Reading a minibinder interface with a DUF4974 domain

The target is a DUF4974 domain-containing protein from Paludibacter.

Target sequence: MNYRKWTLTFFFITTFTVAQSQNIGKTKLEWNYNGTLDNVLKAIGDDYNIHFVYDSLQLQNINVTYYAFEENTLSRLFDEWKNQWNLFSYVEKDRTVLITNKPLTHNERKERITELTKK

Starting binder, 66 residues: MEELVRLIFEAGLSDEDEKAVGRELVRVFERQIANSKDPEERQKVEEALQEFMQLWNEVKRERRQQ

A model of the two together, with the target as the first chain:
């Protein structure tokens, strides 16, 4: 009985955590966005209550256009950024997305978020 | 251009048909940009596309608040 209860609790927590991560990536972009990636991230973050964390210097020379009509999701955008500009998007807790120019371990992501949010 | 964008949203179209109209208009703008040989003309068409994108957002947000 305790084993089954513990297994159900673990499954529920794991399922909830995965669902939270998938929800941000499944966000459908219903607006037009055009400009530097830095400015587009600000606009998307405002529209969907997403806290993007990044070094703006790493994004300043990237220009993007996303049309409301093209069925864009954030996961598609994350894949595009990785493939075209070697930018890695990590969905973290509290609707936070960390964007980096190199792959990071879990502990490195936590440290990078703290570093970038200190100002 | 604002009148054109408002007419699209006032036509009683479904969300999918509104998107289809927007998509075709963007195709027209993009074709004109790709075919333009004059940088000044190309820049004017690019600015018109930017205006269309902004007006689409503005009018749609207005509708949502009504």
């Amino acid at each position: 009985m305790n084993y089954r209860k513990w297994t159900l609790t673990f499954f529920f927590i794991t399922t909830f955590t995965v669902a939270q991560s998938q929800n941000i990536g499944k966000t459908k972009l219903e607006w037009n966005y055009n400009g530097t990636l830095d400015n587009v991230l600000k606009a998307i973050g405002d529209d969907y209550n997403i806290h993007f964390v990044y070094d703006s210097l790493q994004l300043q020379n990237i220009n993007v256009t996303y049309y409301a009509f093209e069925e864009n999701t954030l996961s598609r955008l994350f894949d595009e950024w990785k493939n075209q500009w070697n930018l890695f998007s990590y969905v973290e807790k509290d609707r936070t997305v960390l964007i980096t120019n190199k792959p990071l371990t879990h502990n490195e992501r936590k440290e990078r978020i703290t570093e970038l949010t200190k100002k | 251009m604002e009148e054109l964008v408002r007419l699209i949203f006032e036509a009683g179209l479904s969300d999918e048909d509104e998107k289809a109209v927007g998509r075709e208009l963007v195709r027209v703008f993009e074709r004109q940009i790709a075919n333009s040989k004059d940088p000044e003309e190309r820049q004017k068409v690019e600015e018109a596309l930017q205006e269309f994108m902004q007006l689409w957002n503005e009018v749609k947000r207005e509708r949502r608040q009504q």

The site is mostly loops, including the target's aromatic Trp31, Tyr67 and Phe69, with polar and acidic residues nearby. The binder meets it with helices 2 and 3. All structures and binding effects here, however plausible, are computed rather than measured. Each swap changes the binder, and each mutant is compared with the incumbent, the best design so far.

1. What does Q50F do on helix 3? Result: Predicted binding is stronger, and the mutant becomes the incumbent. Gln50 only grazes the target's Asn34, whereas Phe50 packs against it. A hydrophobic side chain may suit this spot, even though the binder's Met53 leaves Asn34 and its Lys19 loses a salt bridge to target Glu71.

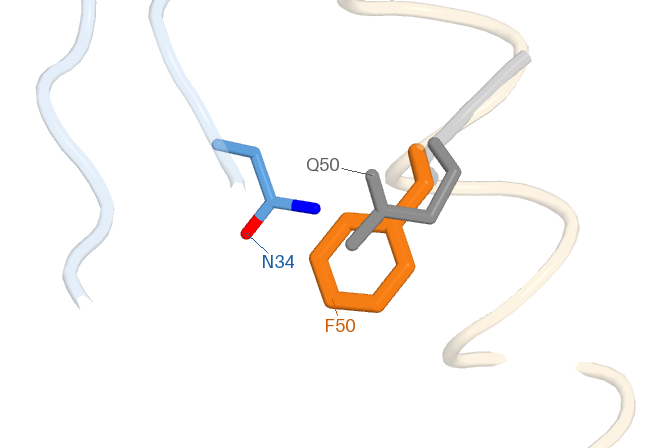
Q50F beside target Asn34, with the old side chain gray, the new one orange and target residues blue. Here and below, any dashes link polar atoms that lie close in one sampled model; some don't hold up in repeat predictions, and the text doesn't count them.

2. How does R23V, on helix 2, fare? Result: It ranks lower. Arg23 packs against the target's Phe69 and hydrogen-bonds to its backbone. Valine keeps only the packing, and is probably too small to make up for the lost bond.

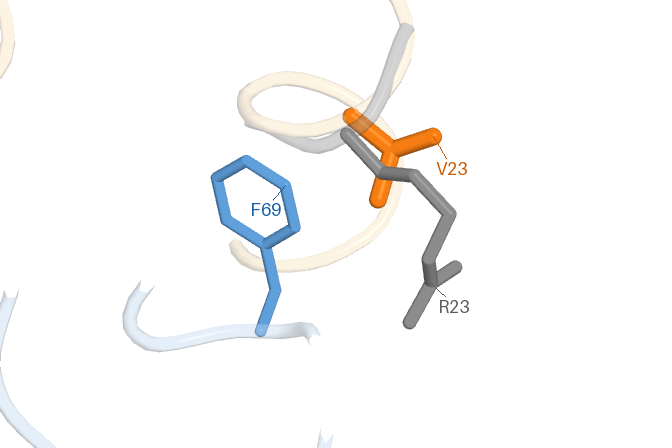
R23V with target Phe69.

3. What follows from K60R on helix 3? Result: The swap is predicted to be harmful. Arginine keeps lysine's packing on target Trp31 and adds a salt bridge and a backbone hydrogen bond to target Glu30. These extra contacts do not explain the decline.

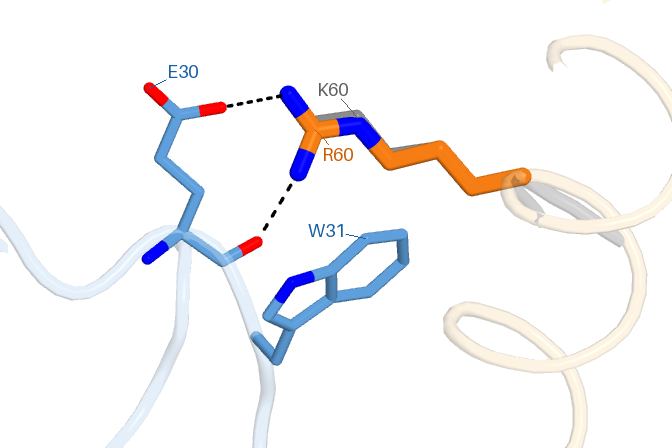
K60R with target Glu30 and Trp31.

4. What is the effect of F52A on helix 3? Result: It is predicted to destabilize the complex. Alanine gives up Phe52's packing on target Phe69, and the binder's Trp56 and Arg23 lose their packing and hydrogen bond there, respectively. Although binder Lys19 regains target Glu71, the ring seems needed to organize this cluster.

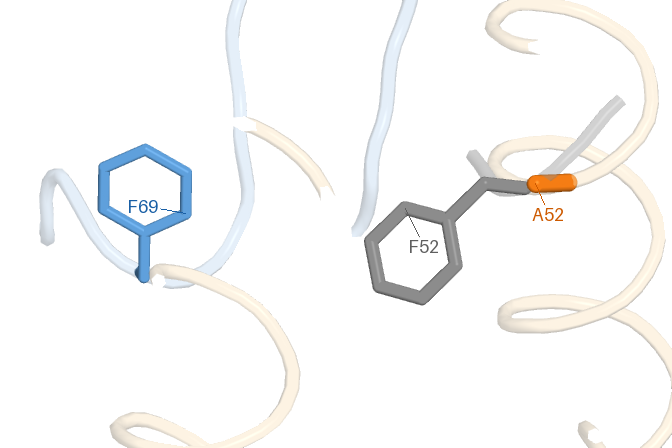
F52A with target Phe69.

5. How does K60Q compare? Result: Predicted binding is weaker. Glutamine packs on target Trp31 as lysine does, so the contacts offer no explanation. Lost charge cannot be the whole story, since arginine also ranks lower.

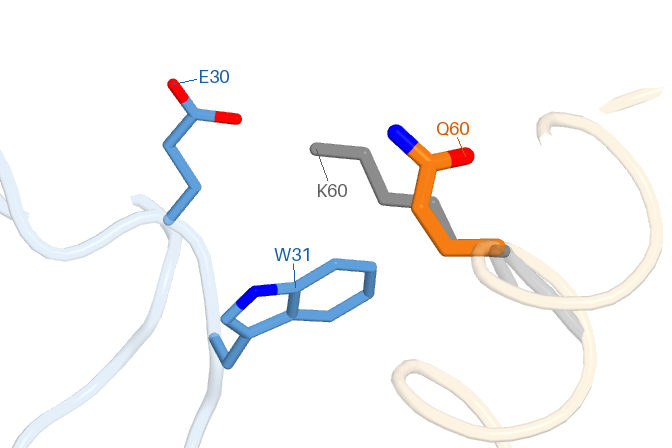
K60Q with target Glu30 and Trp31.

6. What happens with E30A on helix 2? Result: This mutant ranks lower. The binder's Glu30 hydrogen-bonds to target Tyr67, while alanine makes no lasting contact. The position probably needs enough length to reach the target, and the returning salt bridge from binder Lys19 to target Glu71 does not compensate.

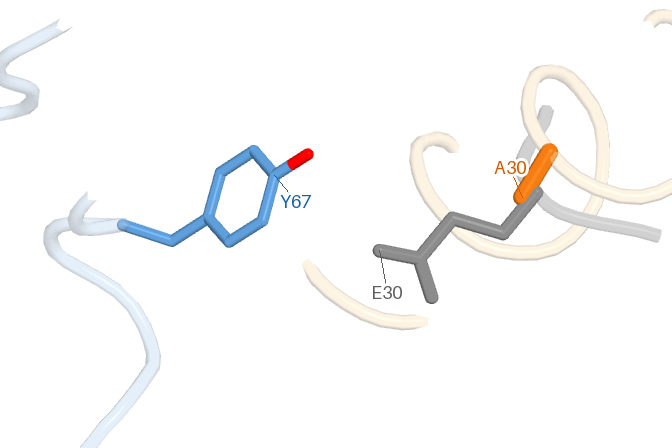
Binder swap E30A with target Tyr67.

7. What does M53L do on helix 3? Result: It is predicted to stabilize the complex and is carried forward. Leucine retains methionine's backbone hydrogen bond to target Asn32 and its packing on Asn32 and Tyr67, but trades Thr65 for Phe69. Its branched shape may fit better against the two aromatic rings.

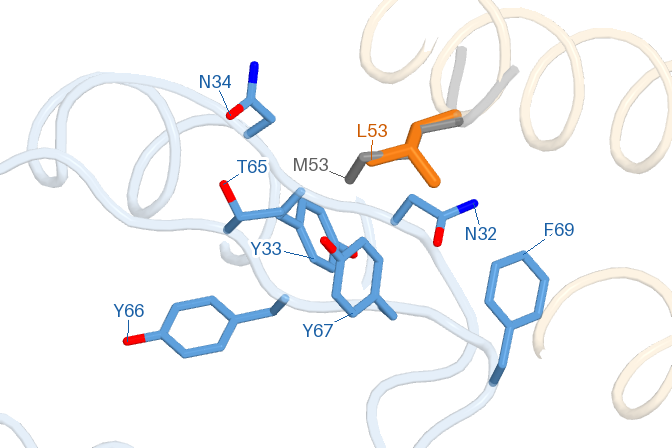
M53L with target Asn32, Thr65, Tyr67, Phe69 and their neighbors.

8. How does R61D, on helix 3, turn out? Result: Predicted binding is much weaker. Aspartate still touches target Trp31 but loses Arg61's salt bridge to target Asp47. Binder Arg64 also loses its bridge to target Glu30, though binder Lys60 gains a hydrogen bond to that residue's backbone. This acidic patch probably repels a negative charge.

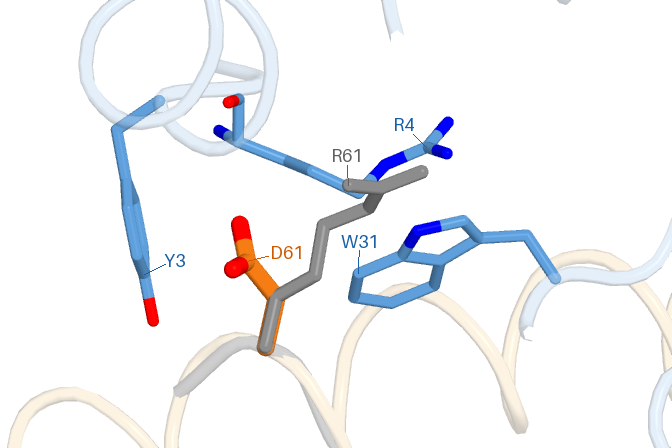
R61D with target Tyr3, Arg4 and Trp31, the old binder laid onto the new pose.

9. What do F50M and K60R do together? Result: The mutant ranks far lower. Met50 only brushes target Asn34, where phenylalanine packs, and Arg60 again adds polar contacts to target Glu30. K60R is unfavorable alone, and F50M may add to the cost, but methionine is never tested separately.

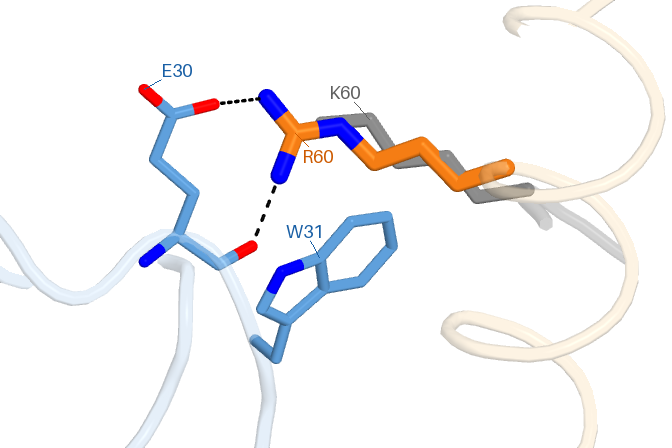
K60R with target Glu30 and Trp31.

10. What comes of pairing V26A with E30R on helix 2? Result: The pair is predicted to be helpful, and both swaps enter the incumbent. Ala26 packs on target Tyr67 and Phe69 as valine does. Arg30 replaces the hydrogen bond to Tyr67 with packing and forms a salt bridge to target Glu70, while binder Lys19 recovers target Glu71. Positive charge plausibly suits this acidic loop, but neither swap can be credited alone.

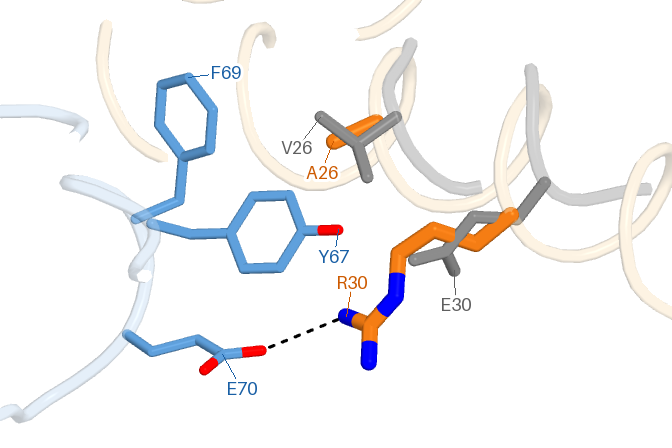
V26A and E30R with target Tyr67, Phe69 and Glu70.

11. How do W56Y and R61V, both on helix 3, fare? Result: The mutant ranks far lower, with no reliable modelled pose. In the incumbent, Trp56 packs on target Phe69, and Arg61 engages target Trp31 and Asp47. A smaller ring or a missing charge could each be responsible.

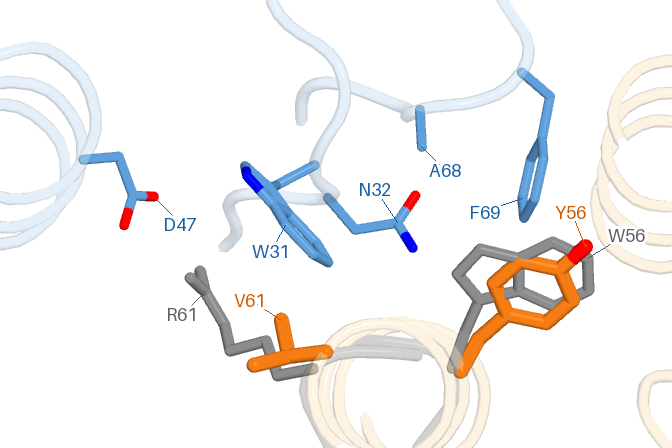
W56Y and R61V laid onto the earlier design's pose, with target Trp31, Asn32, Asp47, Ala68 and Phe69.

12. What about L53K with R64Y on helix 3? Result: Predicted binding is far weaker, and the binder's placement is uncertain. Lysine would put a charge where Leu53 meets target Tyr67 and Phe69. Tyrosine cannot reproduce the salt bridge to target Glu30 that Arg64 makes while packing on target Trp31. Either change could matter.

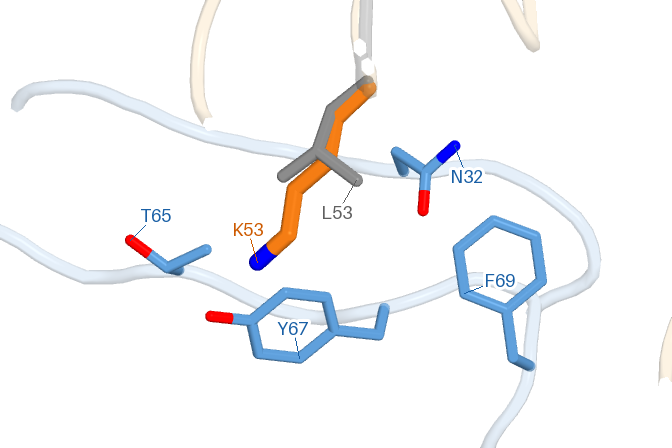
L53K laid onto the earlier design's pose, with target Asn32, Thr65, Tyr67 and Phe69.

13. What does L49F do on helix 3? Result: It is predicted to destabilize the complex greatly. Both side chains pack on target Tyr67, but with phenylalanine present, binder Ala26 loses Tyr67 and binder Arg30 loses its bridge to target Glu70. The larger ring probably crowds its neighbors.

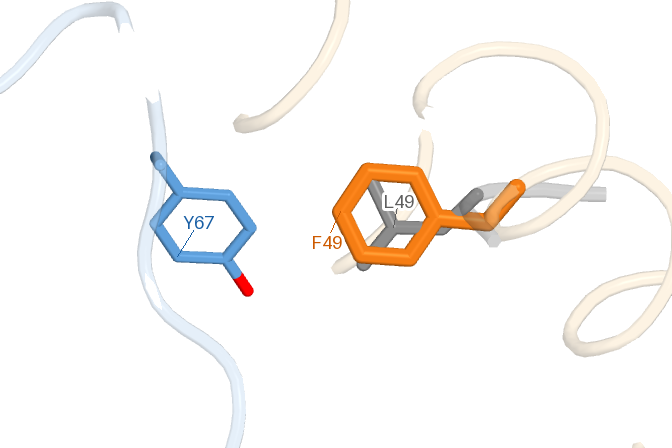
L49F with target Tyr67.

14. How does R30E combined with F50N compare? Result: It ranks lower. The binder's Glu30 packs on and hydrogen-bonds to target Tyr67 but forfeits the salt bridge to target Glu70. Asn50 hydrogen-bonds to target Asn34 in place of packing. The new bonds apparently fail to repay the losses, though each swap's share is unknown.

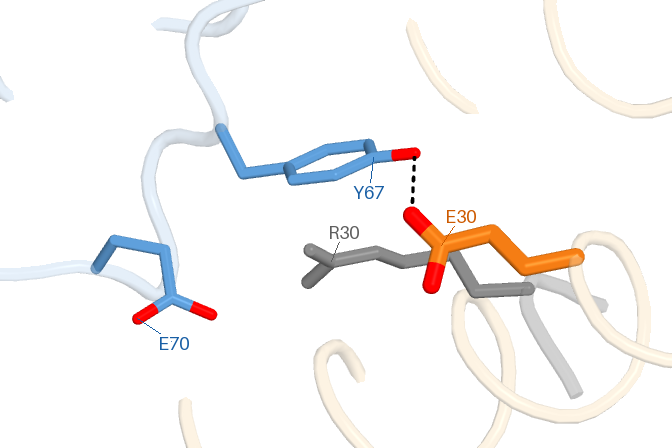
R30E with target Tyr67 and Glu70.

15. What is the effect of R23W? Result: It is predicted to be harmless, with no real gain, so the incumbent stays. Tryptophan drops the hydrogen bond to target Phe69 but packs across Tyr67, Phe69 and Glu70, while binder Arg30 loses its salt bridge. Broad packing, which valine lacks, may offset the lost polar contacts.

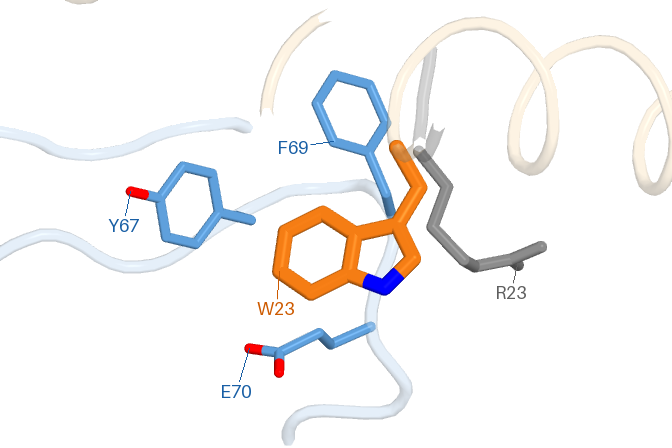
R23W with target Tyr67, Phe69 and Glu70.

16. Where does F50V rank? Result: Predicted binding is about the same, and Phe50 is retained. Valine makes only glancing contact with target Asn34, so the ring's packing appears dispensable. Hydrophobic character may count for more here than size.

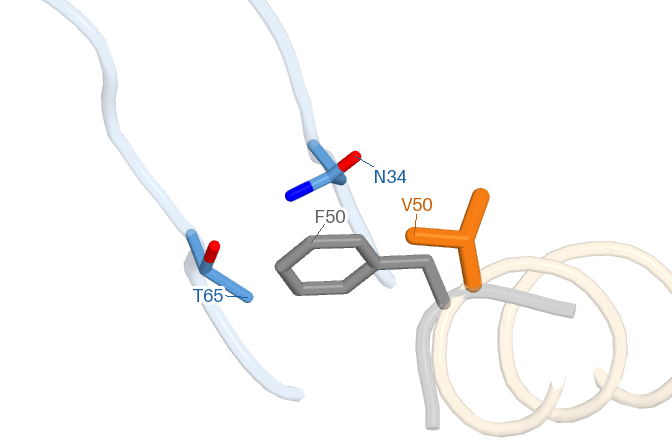
F50V with target Asn34 and Thr65.

17. What follows from R30E with W56F? Result: The pair is predicted to be very harmful. The binder's Glu30 again trades the bridge to target Glu70 for a hydrogen bond to Tyr67. Phe56 loses tryptophan's packing on target Phe69 and merely skims Asn32. Binder Lys19 releases target Glu71, while binder Lys60 gains a bond to the backbone of target Glu30. The steeper drop than in mutant 14 suggests that Trp56 matters, without isolating it.

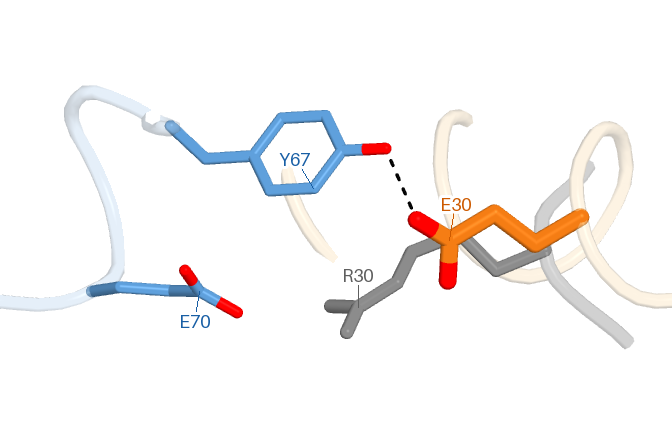
R30E with target Tyr67 and Glu70.

18. How do R30L and N57S, on helices 2 and 3, fare? Result: The mutant ranks far lower and yields no trustworthy pose. Leucine cannot form Arg30's salt bridge to target Glu70. Serine may be too short to replace Asn57, which packs on target Trp31 and Asn32 and hydrogen-bonds to both the side chain and backbone of Asn32. The two effects cannot be separated.

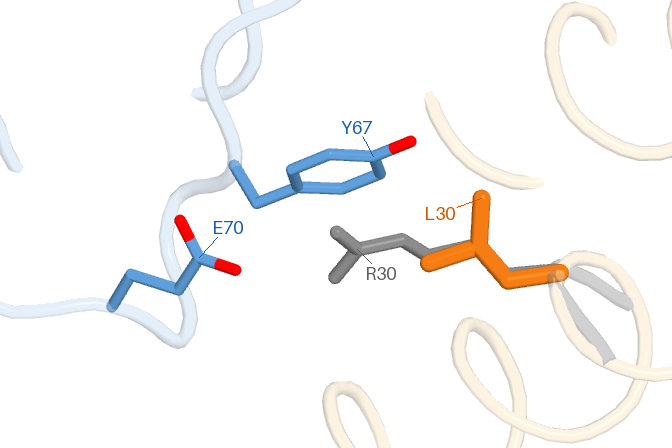
R30L laid onto the earlier design's pose, with target Tyr67 and Glu70.

The best design overall is mutant 10, carrying V26A, E30R, Q50F and M53L. It ranks far higher than the start, and its interface is predicted with confidence.

Final sequence: MEELVRLIFEAGLSDEDEKAVGRELARVFRRQIANSKDPEERQKVEEALFEFLQLWNEVKRERRQQ

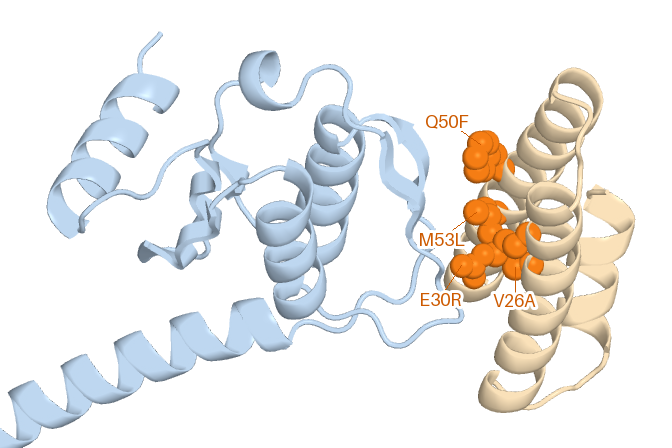
The final complex, with the target pale blue, the binder pale orange and side chains that differ from the start as orange spheres.

The predictions favor a closely fitted hydrophobic surface against the target's Tyr67 and Phe69, built from binder Ala26, Leu49, Phe52, Leu53 and Trp56. Binder position 23 takes arginine or tryptophan, and position 50, beside target Asn34, takes phenylalanine or valine. Binder Asn57 supplies hydrogen bonds to target Asn32, and lysine is the best side chain tried at 60, against target Trp31.

Around this core, the favored design sets positive charges against target acids: binder Lys19 with Glu71, Arg30 with Glu70, Arg61 with Asp47, and Arg64 with Glu30. Support for Ala26, Arg30, Trp56, Asn57 and Arg64 comes from paired swaps and is less certain, and Lys19 is never varied.

The predictions argue against an acid at binder position 61, phenylalanine at 49, valine at 23, alanine at 30 or 52, and arginine or glutamine at 60. Extra contacts alone do not ensure stronger predicted binding.